The binder, an antibody Fv, covers a patch of a Hymenobacteraceae acyltransferase where the end of a helix lies beside strands and loops. The surface offers several leucines and exposed backbone groups, bordered by charged and polar side chains.

Target sequence: MKIIEPATTEQFEQYYRLRYQALREPWGQPEGSERLDDDASAIHAMLMNDAGEAVGVCRLHLNTLQEGQLRLMGIRKDQQGKQLGNKLIRYLEERARALGAERMTLEARDYAVNFYRRNGYEVVEKTYLLFGSIQHYRMAKQL

Starting design: VH: QVQLQESGPGLVKPSQTLSLTCSFSGFSSIDRNGIWGWIRQPSGKGLEWLAYILNELLKAYNPSLKSRLTISKDTSKNQVSLKITSVTAADTAVYFCARVEGRFLAYWGQGTLVTVSS VL: DIQMTQSTSSLSASVGDRVTITCRASQRINNRLAWYQQKPGKAVKLLIYYASNLQSGVPSRFSGSGSGTDYTLTISSLQQEDFATYFCQQSYNSVVTFGQGTKLEIK

Backbone model:
């Protein structure tokens, strides 16, 4: 498996389809809800299997020159539980370090908090409900 | 091989806008999503940092010059640009572009002299 | 702003000498300190980053040391090509500042 940053229309189609399927569709959200206004300014990472299929997605942006933020981690359903999210986190953390960031933050869904803890993140505060049902927590890590 | 090259007008009259372009090459498509900066040096004087850019949502400017500076980046053209408005003789300097890696200016261009004179 | 002071503006030395250039920050900068070499007609060259790490392609006679507010660039055995101006630079926060430079001249 290898990580790429999407560049072609086809790669972005795979990227956004997986983001939708993992993070929106299970909660009945409409197509298009997977897109963020600031996606054009973010660094997108896509984990590809040897068949050239997307199995994981995540994005990074910097809030400041010192702080990066991970968002929208999604793993294809049949690939969950194989610690593939760790690969995306390590890749984007190294990208953030190369840009000079000293810390990383994210908004974890309640069921993903322990996954991020195993990757060295700590809960900072309880934040918001997504779609009226998914509790989020702000987590942070020093790089 | 990584290369940066500044391009500028050479001579600018007082009160006009100074426009500079930095062309970069030898970076991978991933590395083009990095931080670029502008630094200047008046003749016989020290280095002064002007601005950094990652993208349109994340820029940093020297606070003493911020109201006159605009930095922009066009990754499709491999270019970073700087504008300085309302120039005076104090803006006469050699202007450098640079690539930031980590938190430090890893690669610099050769510089381009800009003279502000009537 | 964090002020960076290079107390010596000019330093004379001979080939083979051990040369030390100092840089002081107006506050602690947690080793966010770099050293640069500038020669006329050439691109500025990064020598040392994060206070003590040698940039790839820089001769091993160059070294950096220091912590807190006080930092030093050392050239262990000066070569003809080392006559240049040397600047320190802090990157502790988003506002970058440089020392005023130390010109190293042939004696």
């Amino acid at each position: 498996m290898k990580i790429i940053e999407p560049a072609t229309t086809e790669q972005f189609e795979q990227y956004y389809r997986l983001r939708y399927q993992a993070l929106r569709e299970p909660w009945g959200q409409p197509e298009g809800s997977e897109r963020l206004d600031d996606d054009a300014s973010a660094i997108h990472a896509m984990l590809m299997n040897d068949a050239g299929e997307a199995v994981g997605v995540c994005r990074l942006h910097l809030n400041t020159l010192q702080e990066g933020q991970l968002r929208l981690m999604g793993i294809r359903k049949d690939q969950q539980g194989k610690q593939l999210g760790n690969k995306l986190i390590r890749y984007l953390e190294e990208r953030a370090r190369a840009l000079g960031a000293e810390r990383m933050t994210l908004e974890a869904r309640d069921y993903a908090v322990n996954f991020y803890r195993r990757n060295g993140y700590e809960v900072v505060e309880k934040t918001y409900l997504l779609f009226g049902s998914i509790q989020h927590y702000r987590m942070a890590k020093q790089l | 091989q990584v290369q940066l090259q500044e391009s500028g007008p050479g001579l600018v009259k007082p009160s006009q806008t100074l426009s500079l372009t930095c062309s970069f090459s030898g970076f991978s498509s991933i590395d083009r999503n990095g931080i670029w900066g502008w630094i200047r040096q008046p003749s016989g004087k020290g280095l002064e940092w002007l601005a950094y850019i990652l993208n349109e949502l994340l820029k940093a400017y020297n606070p003493s010059l911020k109201s006159r500076l605009t930095i922009s980046k066009d990754t499709s053209k491999n270019q970073v640009s700087l504008k300085i408005t309302s120039v005076t003789a104090a803006d006469t300097a050699v202007y450098f572009c640079a690539r930031v890696e980590g938190r430090f200016l890893a690669y610099w261009g050769q510089g381009t002299l800009v003279t502000v004179s009537s | 702003d964090i002020q960076m002071t290079q107390s010596t503006s000019s330093l004379s030395a001979s080939v083979g000498d051990r040369v030390t250039i100092t840089c002081r920050a107006s506050q602690r900068i947690n080793n966010r300190l770099a050293w640069y070499q500038q020669k006329p007609g050439k691109a500025v060259k990064l020598l040392i980053y994060y206070a003590s790490n040698l940039q790839s392609g820089v001769p091993s006679r160059f070294s950096g040391s220091g912590s807190g507010t006080d930092y030093t660039l050392t050239i262990s055995s000066l070569q003809q090509e080392d006559f240049a101006t040397y600047f320190c630079q802090q990157s502790y926060n988003s506002v970058v500042t440089f020392g005023q430079g130390t010109k190293l001249e042939i004696k």

Numbering is sequential along each chain and follows no antibody scheme. All structures and outcomes here are computed predictions, so real binding may differ.

Initially, heavy-chain Ile35, Leu54 and Leu58 together cover target Leu62, Leu65 and Leu99, while heavy-chain Arg103 and light-chain Arg32 form salt bridges with target Glu102. Each candidate is built on, and compared with, the best design so far, called the template.

Candidate 1 combines heavy-chain Ile30Leu + Gly102Trp + light-chain Arg32Asn. The isoleucine rests against target Glu5 and Arg95, the glycine shares a backbone hydrogen bond with target Ala98, and the arginine pairs with target Glu102. Predicted binding is far weaker. No reliable complex emerges; crowding by tryptophan and loss of the salt bridge are plausible causes, but the mutations cannot be separated.

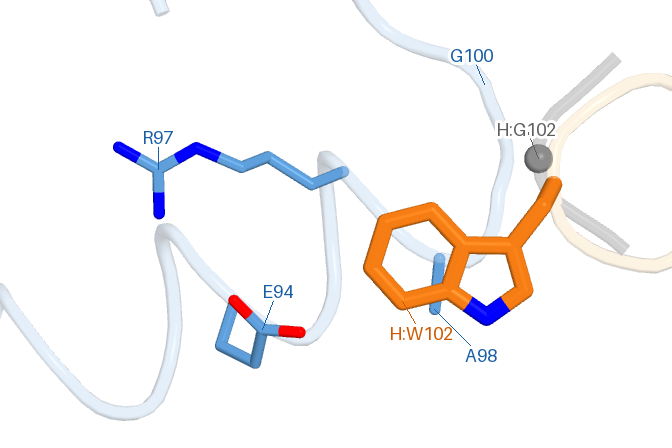
Heavy-chain Gly102Trp near target Arg97, Ala98 and Gly100, with the old residue gray, the new one orange and the target blue. Dashes in these pictures mark polar contacts in a single prediction; the discussion ignores those that don't recur across predictions.

Candidate 2 carries heavy-chain Arg103His. Besides its salt bridge, this arginine lies against target Gly100 and hydrogen-bonds to its backbone. The mutation is predicted to be severely damaging, and the binder cannot be placed with confidence. Histidine, shorter and mostly uncharged, probably cannot reproduce these interactions.

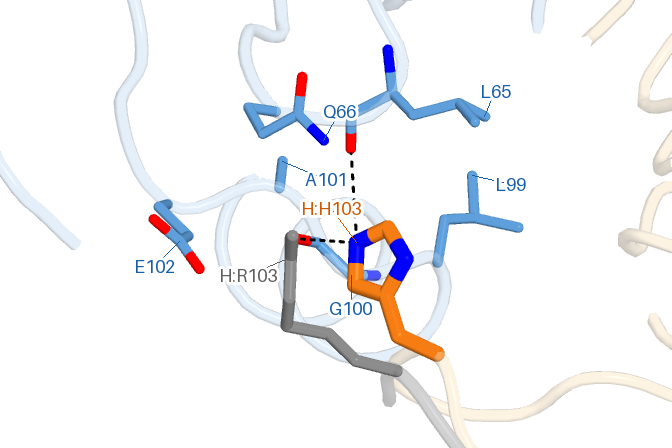
Heavy-chain Arg103His with target Leu99, Gly100 and Glu102.

In candidate 3, heavy-chain Ile30Val + Asn33Phe + Gly102Ser changes the same isoleucine and glycine, along with an asparagine that grazes target Glu5, Ile43, Arg95 and Leu99. Predicted binding is reduced. Phenylalanine meets target Ile43 and serine adds a hydrogen bond to the backbone of target Arg97, but valine hardly reaches its neighbors. Contacts with target Ser41 and the hydrogen bond to target Gly100 also disappear, so the losses apparently outweigh the gains.

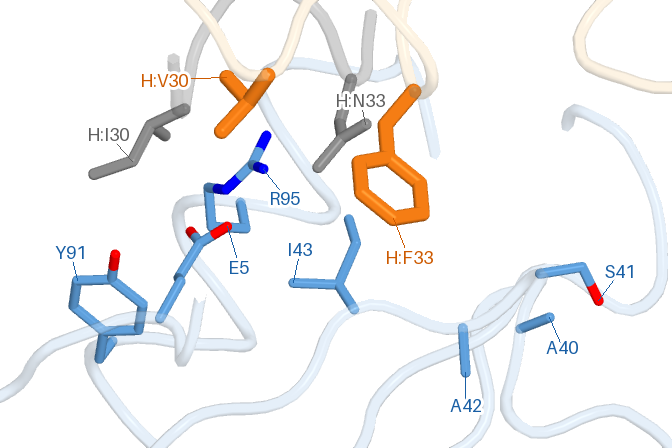
Heavy-chain Ile30Val + Asn33Phe with target Glu5, Ile43 and Arg95.

Heavy-chain Leu57Gly, candidate 4, removes a side chain that leans on target Ser41. Predicted binding is essentially unchanged, and the template is kept. Glycine makes no lasting contact, which suggests that the leucine contributes little against this small polar residue.

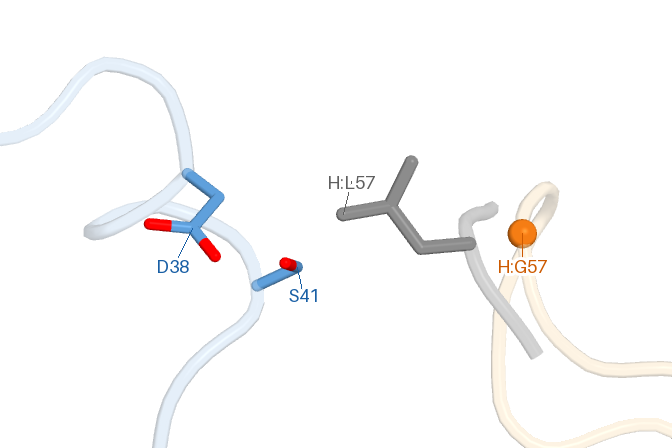
Heavy-chain Leu57Gly beside target Asp38 and Ser41.

Candidate 5 introduces heavy-chain Leu54Ile, where the leucine fits against target Leu62 and Leu99. It is far inferior by the score and yields no dependable binding arrangement. Because the two side chains have similar size and hydrophobicity, shape is the likely issue: branching nearer the backbone may disturb the packing or the loop.

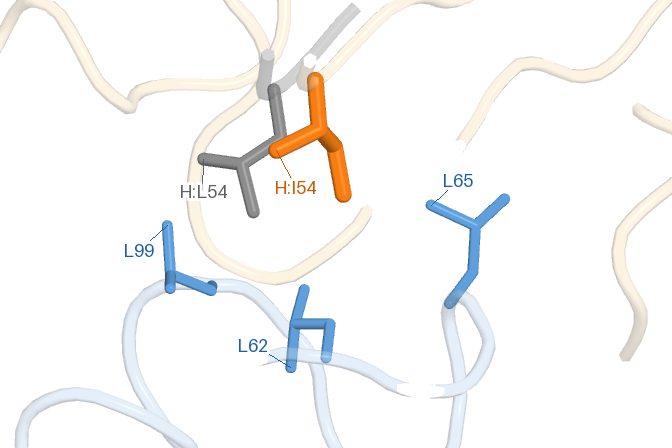
Heavy-chain Leu54Ile among target Leu62, Leu65 and Leu99.

Light-chain Ser94Asp, in candidate 6, replaces a serine in faint contact with target Leu65 and Gln66. The mutation is predicted to be tolerated, without enough benefit to be adopted. Aspartate presses against the leucine and hydrogen-bonds to the glutamine, gains perhaps offset by the cost of partly burying a charge.

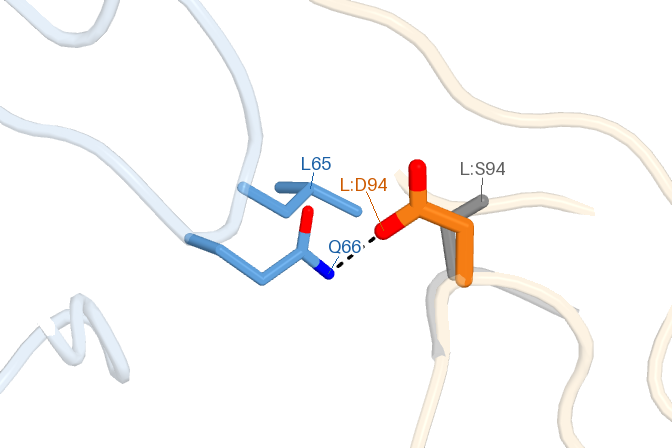
Light-chain Ser94Asp beside target Leu65 and Gln66.

Candidate 7 tests heavy-chain Asn33Tyr at the asparagine that skims target Glu5, Ile43, Arg95 and Leu99. Predicted binding stays about the same, as does the template. The ring settles on target Ile43, as phenylalanine does in candidate 3, so aromatic packing here seems to bring little net benefit.

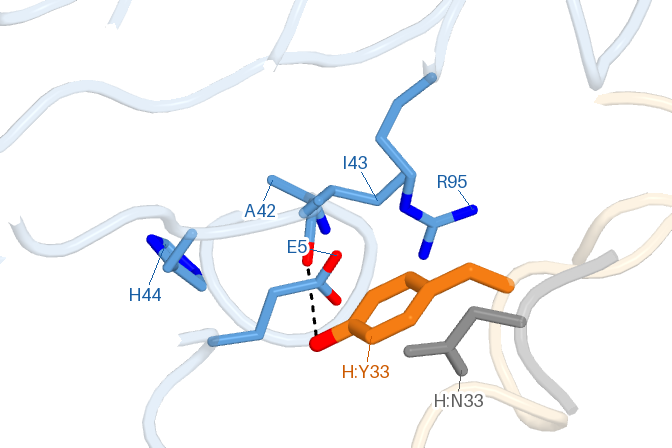
Heavy-chain Asn33Tyr with target Glu5, Ile43 and Arg95.

Candidate 8 joins heavy-chain Ile30Val + Leu57Phe + light-chain Asn93Asp. The isoleucine contacts target Glu5 and Arg95, the leucine meets target Ser41, and the asparagine just reaches target Gln66. The combination is predicted to diminish binding. Valine keeps the backbone hydrogen bond to target Arg95 but no longer packs against it, phenylalanine stays on target Ser41, and aspartate has no stable partner. The hydrogen bond to target Gly100 is again lost. Valine appears in two inferior candidates, but never alone, so its role is uncertain.

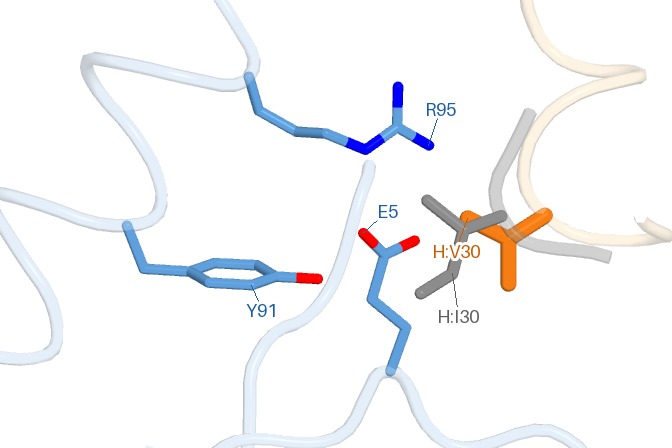
Heavy-chain Ile30Val near target Glu5, Tyr91 and Arg95.

In candidate 9, heavy-chain Glu101Tyr replaces a glutamate that only brushes target Ala98. Predicted binding is weaker. Tyrosine lies against that alanine, but heavy-chain Ile30 loses its backbone hydrogen bond to target Arg95, and heavy-chain Asn55 and Leu57 release target Ser41. The ring may shift the binder enough to loosen these other contacts.

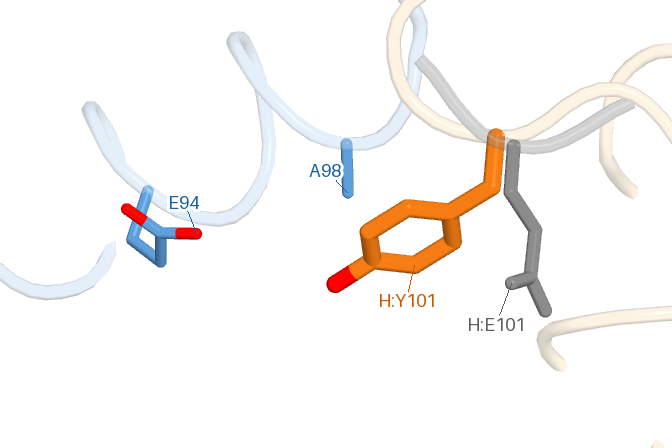
Heavy-chain Glu101Tyr beside target Glu94 and Ala98.

Candidate 10 carries heavy-chain Ala60Val, at an alanine just within reach of target Leu65. Predicted binding is improved, and this becomes the template. Valine packs against the leucine in place of heavy-chain Leu58, probably filling space that alanine leaves open. Heavy-chain Asn55 and Leu57 gain packing with target Ser41 and Asp38, respectively, and light-chain Ser94 hydrogen-bonds to target Gln66. The hydrogen bond to target Gly100 is lost here too, so its absence alone is unlikely to explain the earlier setbacks.

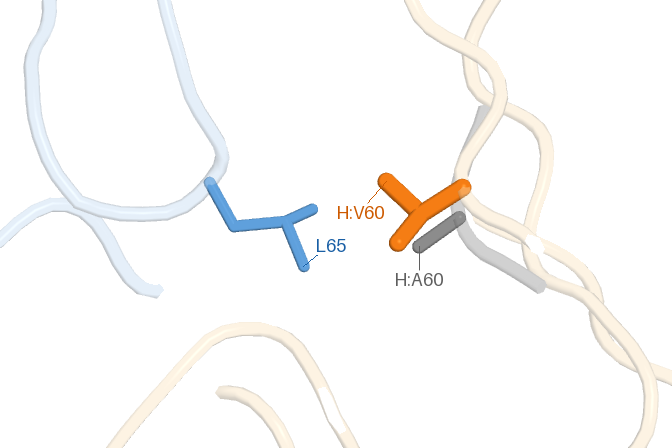
Heavy-chain Ala60Val next to target Leu65.

Candidate 11 comprises heavy-chain Ile35Val + Val60Arg + light-chain Ser94Phe. The original residues respectively cover target Leu99, cover target Leu65 and hydrogen-bond to target Gln66. Predicted binding is sharply reduced. Phenylalanine spreads across target Leu65, Gln66 and Gly100, but both new heavy-chain residues make only marginal contact, and heavy-chain Leu57 leaves target Asp38 and Ser41. Poorer heavy-chain packing on the leucines may contribute, although no single cause is isolated.

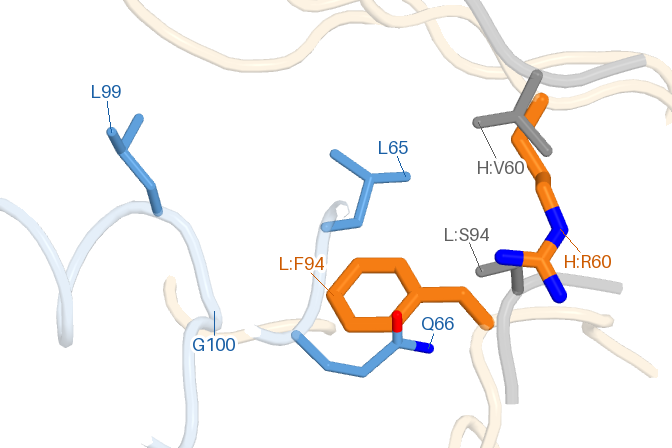
Heavy-chain Val60Arg + light-chain Ser94Phe with target Leu65, Gln66 and Gly100.

Candidate 12 brings together heavy-chain Asn33Lys + Leu57Glu + light-chain Asn31Asp. In the template, the heavy-chain asparagine grazes target Ile43, Arg95 and Leu99, the leucine rests on target Asp38 and Ser41, and the light-chain asparagine has no regular contact. The set is predicted to be advantageous, and all three mutations are carried forward. Lysine forms a salt bridge with target Glu5, despite lying near the positive target Arg95. Glutamate stays against target Ser41, aspartate makes no lasting contact, and heavy-chain Ile30 gains packing with target Arg95. The new charge pair is a plausible explanation, but its contribution is not tested separately.

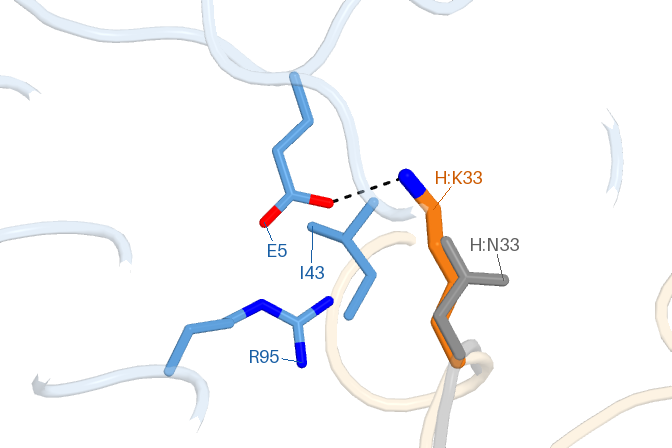
Heavy-chain Asn33Lys with target Glu5, Ile43 and Arg95.

Candidate 13 applies light-chain Ser94Val to a serine that, in this template, only lightly touches target Leu65 and Gln66. Predicted binding is much weaker. Valine contacts the glutamine and heavy-chain Leu58 returns to target Leu65, but the backbone hydrogen bond to target Arg95 and the packing of heavy-chain Glu57 on target Ser41 are lost. With aspartate tolerated and phenylalanine part of a far inferior combination, this position appears to prefer a polar side chain.

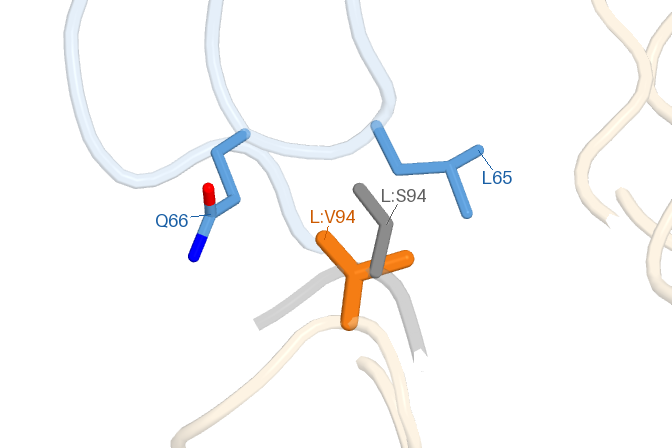
Light-chain Ser94Val beside target Leu65 and Gln66.

Heavy-chain Asn55Ser, candidate 14, shortens a residue that sits against target Ser41 and hydrogen-bonds to its backbone. The result is inferior by the score. Serine scarcely reaches that partner, although heavy-chain Glu57 now hydrogen-bonds to it. Heavy-chain Lys33 exchanges its salt bridge for contacts with target Ala42 and Ile43. The longer reach of asparagine probably helps hold this edge of the interface in position.

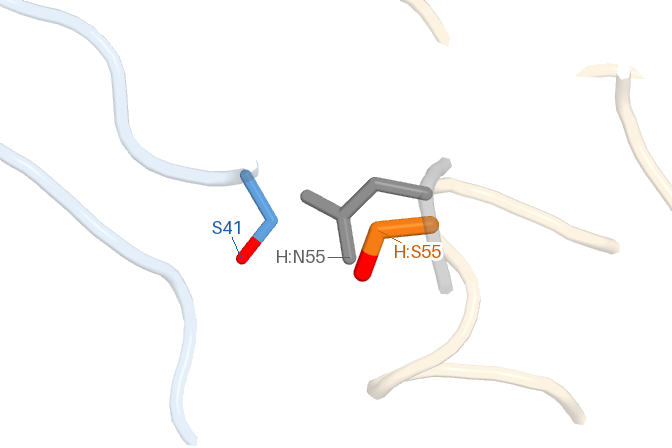
Heavy-chain Asn55Ser next to target Ser41.

Candidate 15 introduces heavy-chain Val100Arg at a position with no consistent target contact. The mutation is predicted to boost binding and enters the template. Arginine only brushes target Leu65, Leu99 and Gly100, while heavy-chain Ile30 loses its packing against target Arg95. These contacts do not explain the gain.

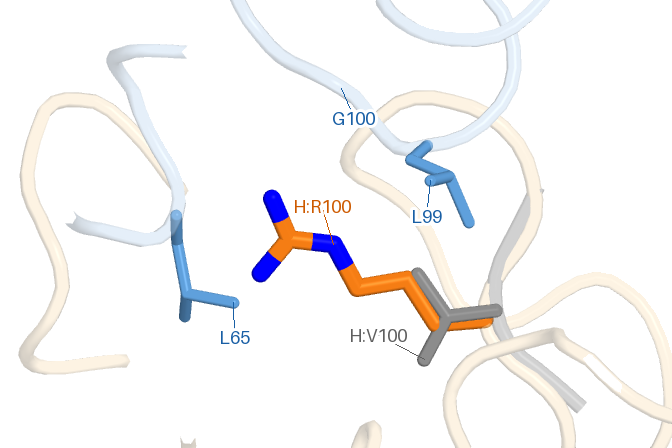
Heavy-chain Val100Arg near target Leu65, Leu99 and Gly100.

Candidate 15 is the best design overall, with a confidently modelled interface and far stronger predicted binding than the starting design. It carries heavy-chain Asn33Lys + Leu57Glu + Ala60Val + Val100Arg + light-chain Asn31Asp.

Final design: VH: QVQLQESGPGLVKPSQTLSLTCSFSGFSSIDRKGIWGWIRQPSGKGLEWLAYILNEELKVYNPSLKSRLTISKDTSKNQVSLKITSVTAADTAVYFCARREGRFLAYWGQGTLVTVSS VL: DIQMTQSTSSLSASVGDRVTITCRASQRINDRLAWYQQKPGKAVKLLIYYASNLQSGVPSRFSGSGSGTDYTLTISSLQQEDFATYFCQQSYNSVVTFGQGTKLEIK

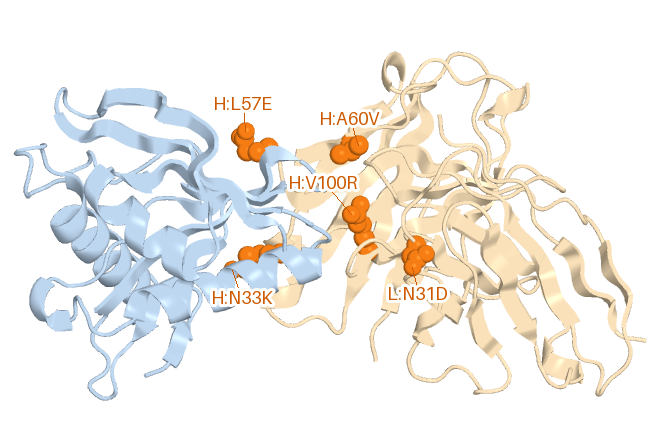
The final complex, with the target pale blue, the binder pale orange and side chains that differ from the start as orange spheres.

Against this target, the predictions favor closely fitted aliphatic side chains over the leucines: heavy-chain Ile35 on target Leu99, heavy-chain Leu54 and Leu58 on target Leu62, and heavy-chain Val60, joined by Tyr52, on target Leu65. Around them, they favor complementary charges, with heavy-chain Arg103 and light-chain Arg32 facing target Glu102, and heavy-chain Lys33 facing target Glu5. Hydrogen bonds to the target backbone, from heavy-chain Asn55, Gly102 and Arg103, complete the fit. Arginine is also preferred at heavy-chain position 100, for unclear reasons, whereas heavy-chain position 57 appears permissive.

The predictions disfavor isoleucine at heavy-chain position 54, shorter replacements for heavy-chain Asn55 and Arg103, tyrosine at heavy-chain position 101, and hydrophobic residues at light-chain position 94. Heavy-chain Ile30, Ile35 and Gly102 and light-chain Arg32 seem safest left intact, although that evidence comes only from combined mutations. No candidate that adds an aromatic ring improves predicted binding, even where the ring finds a new contact.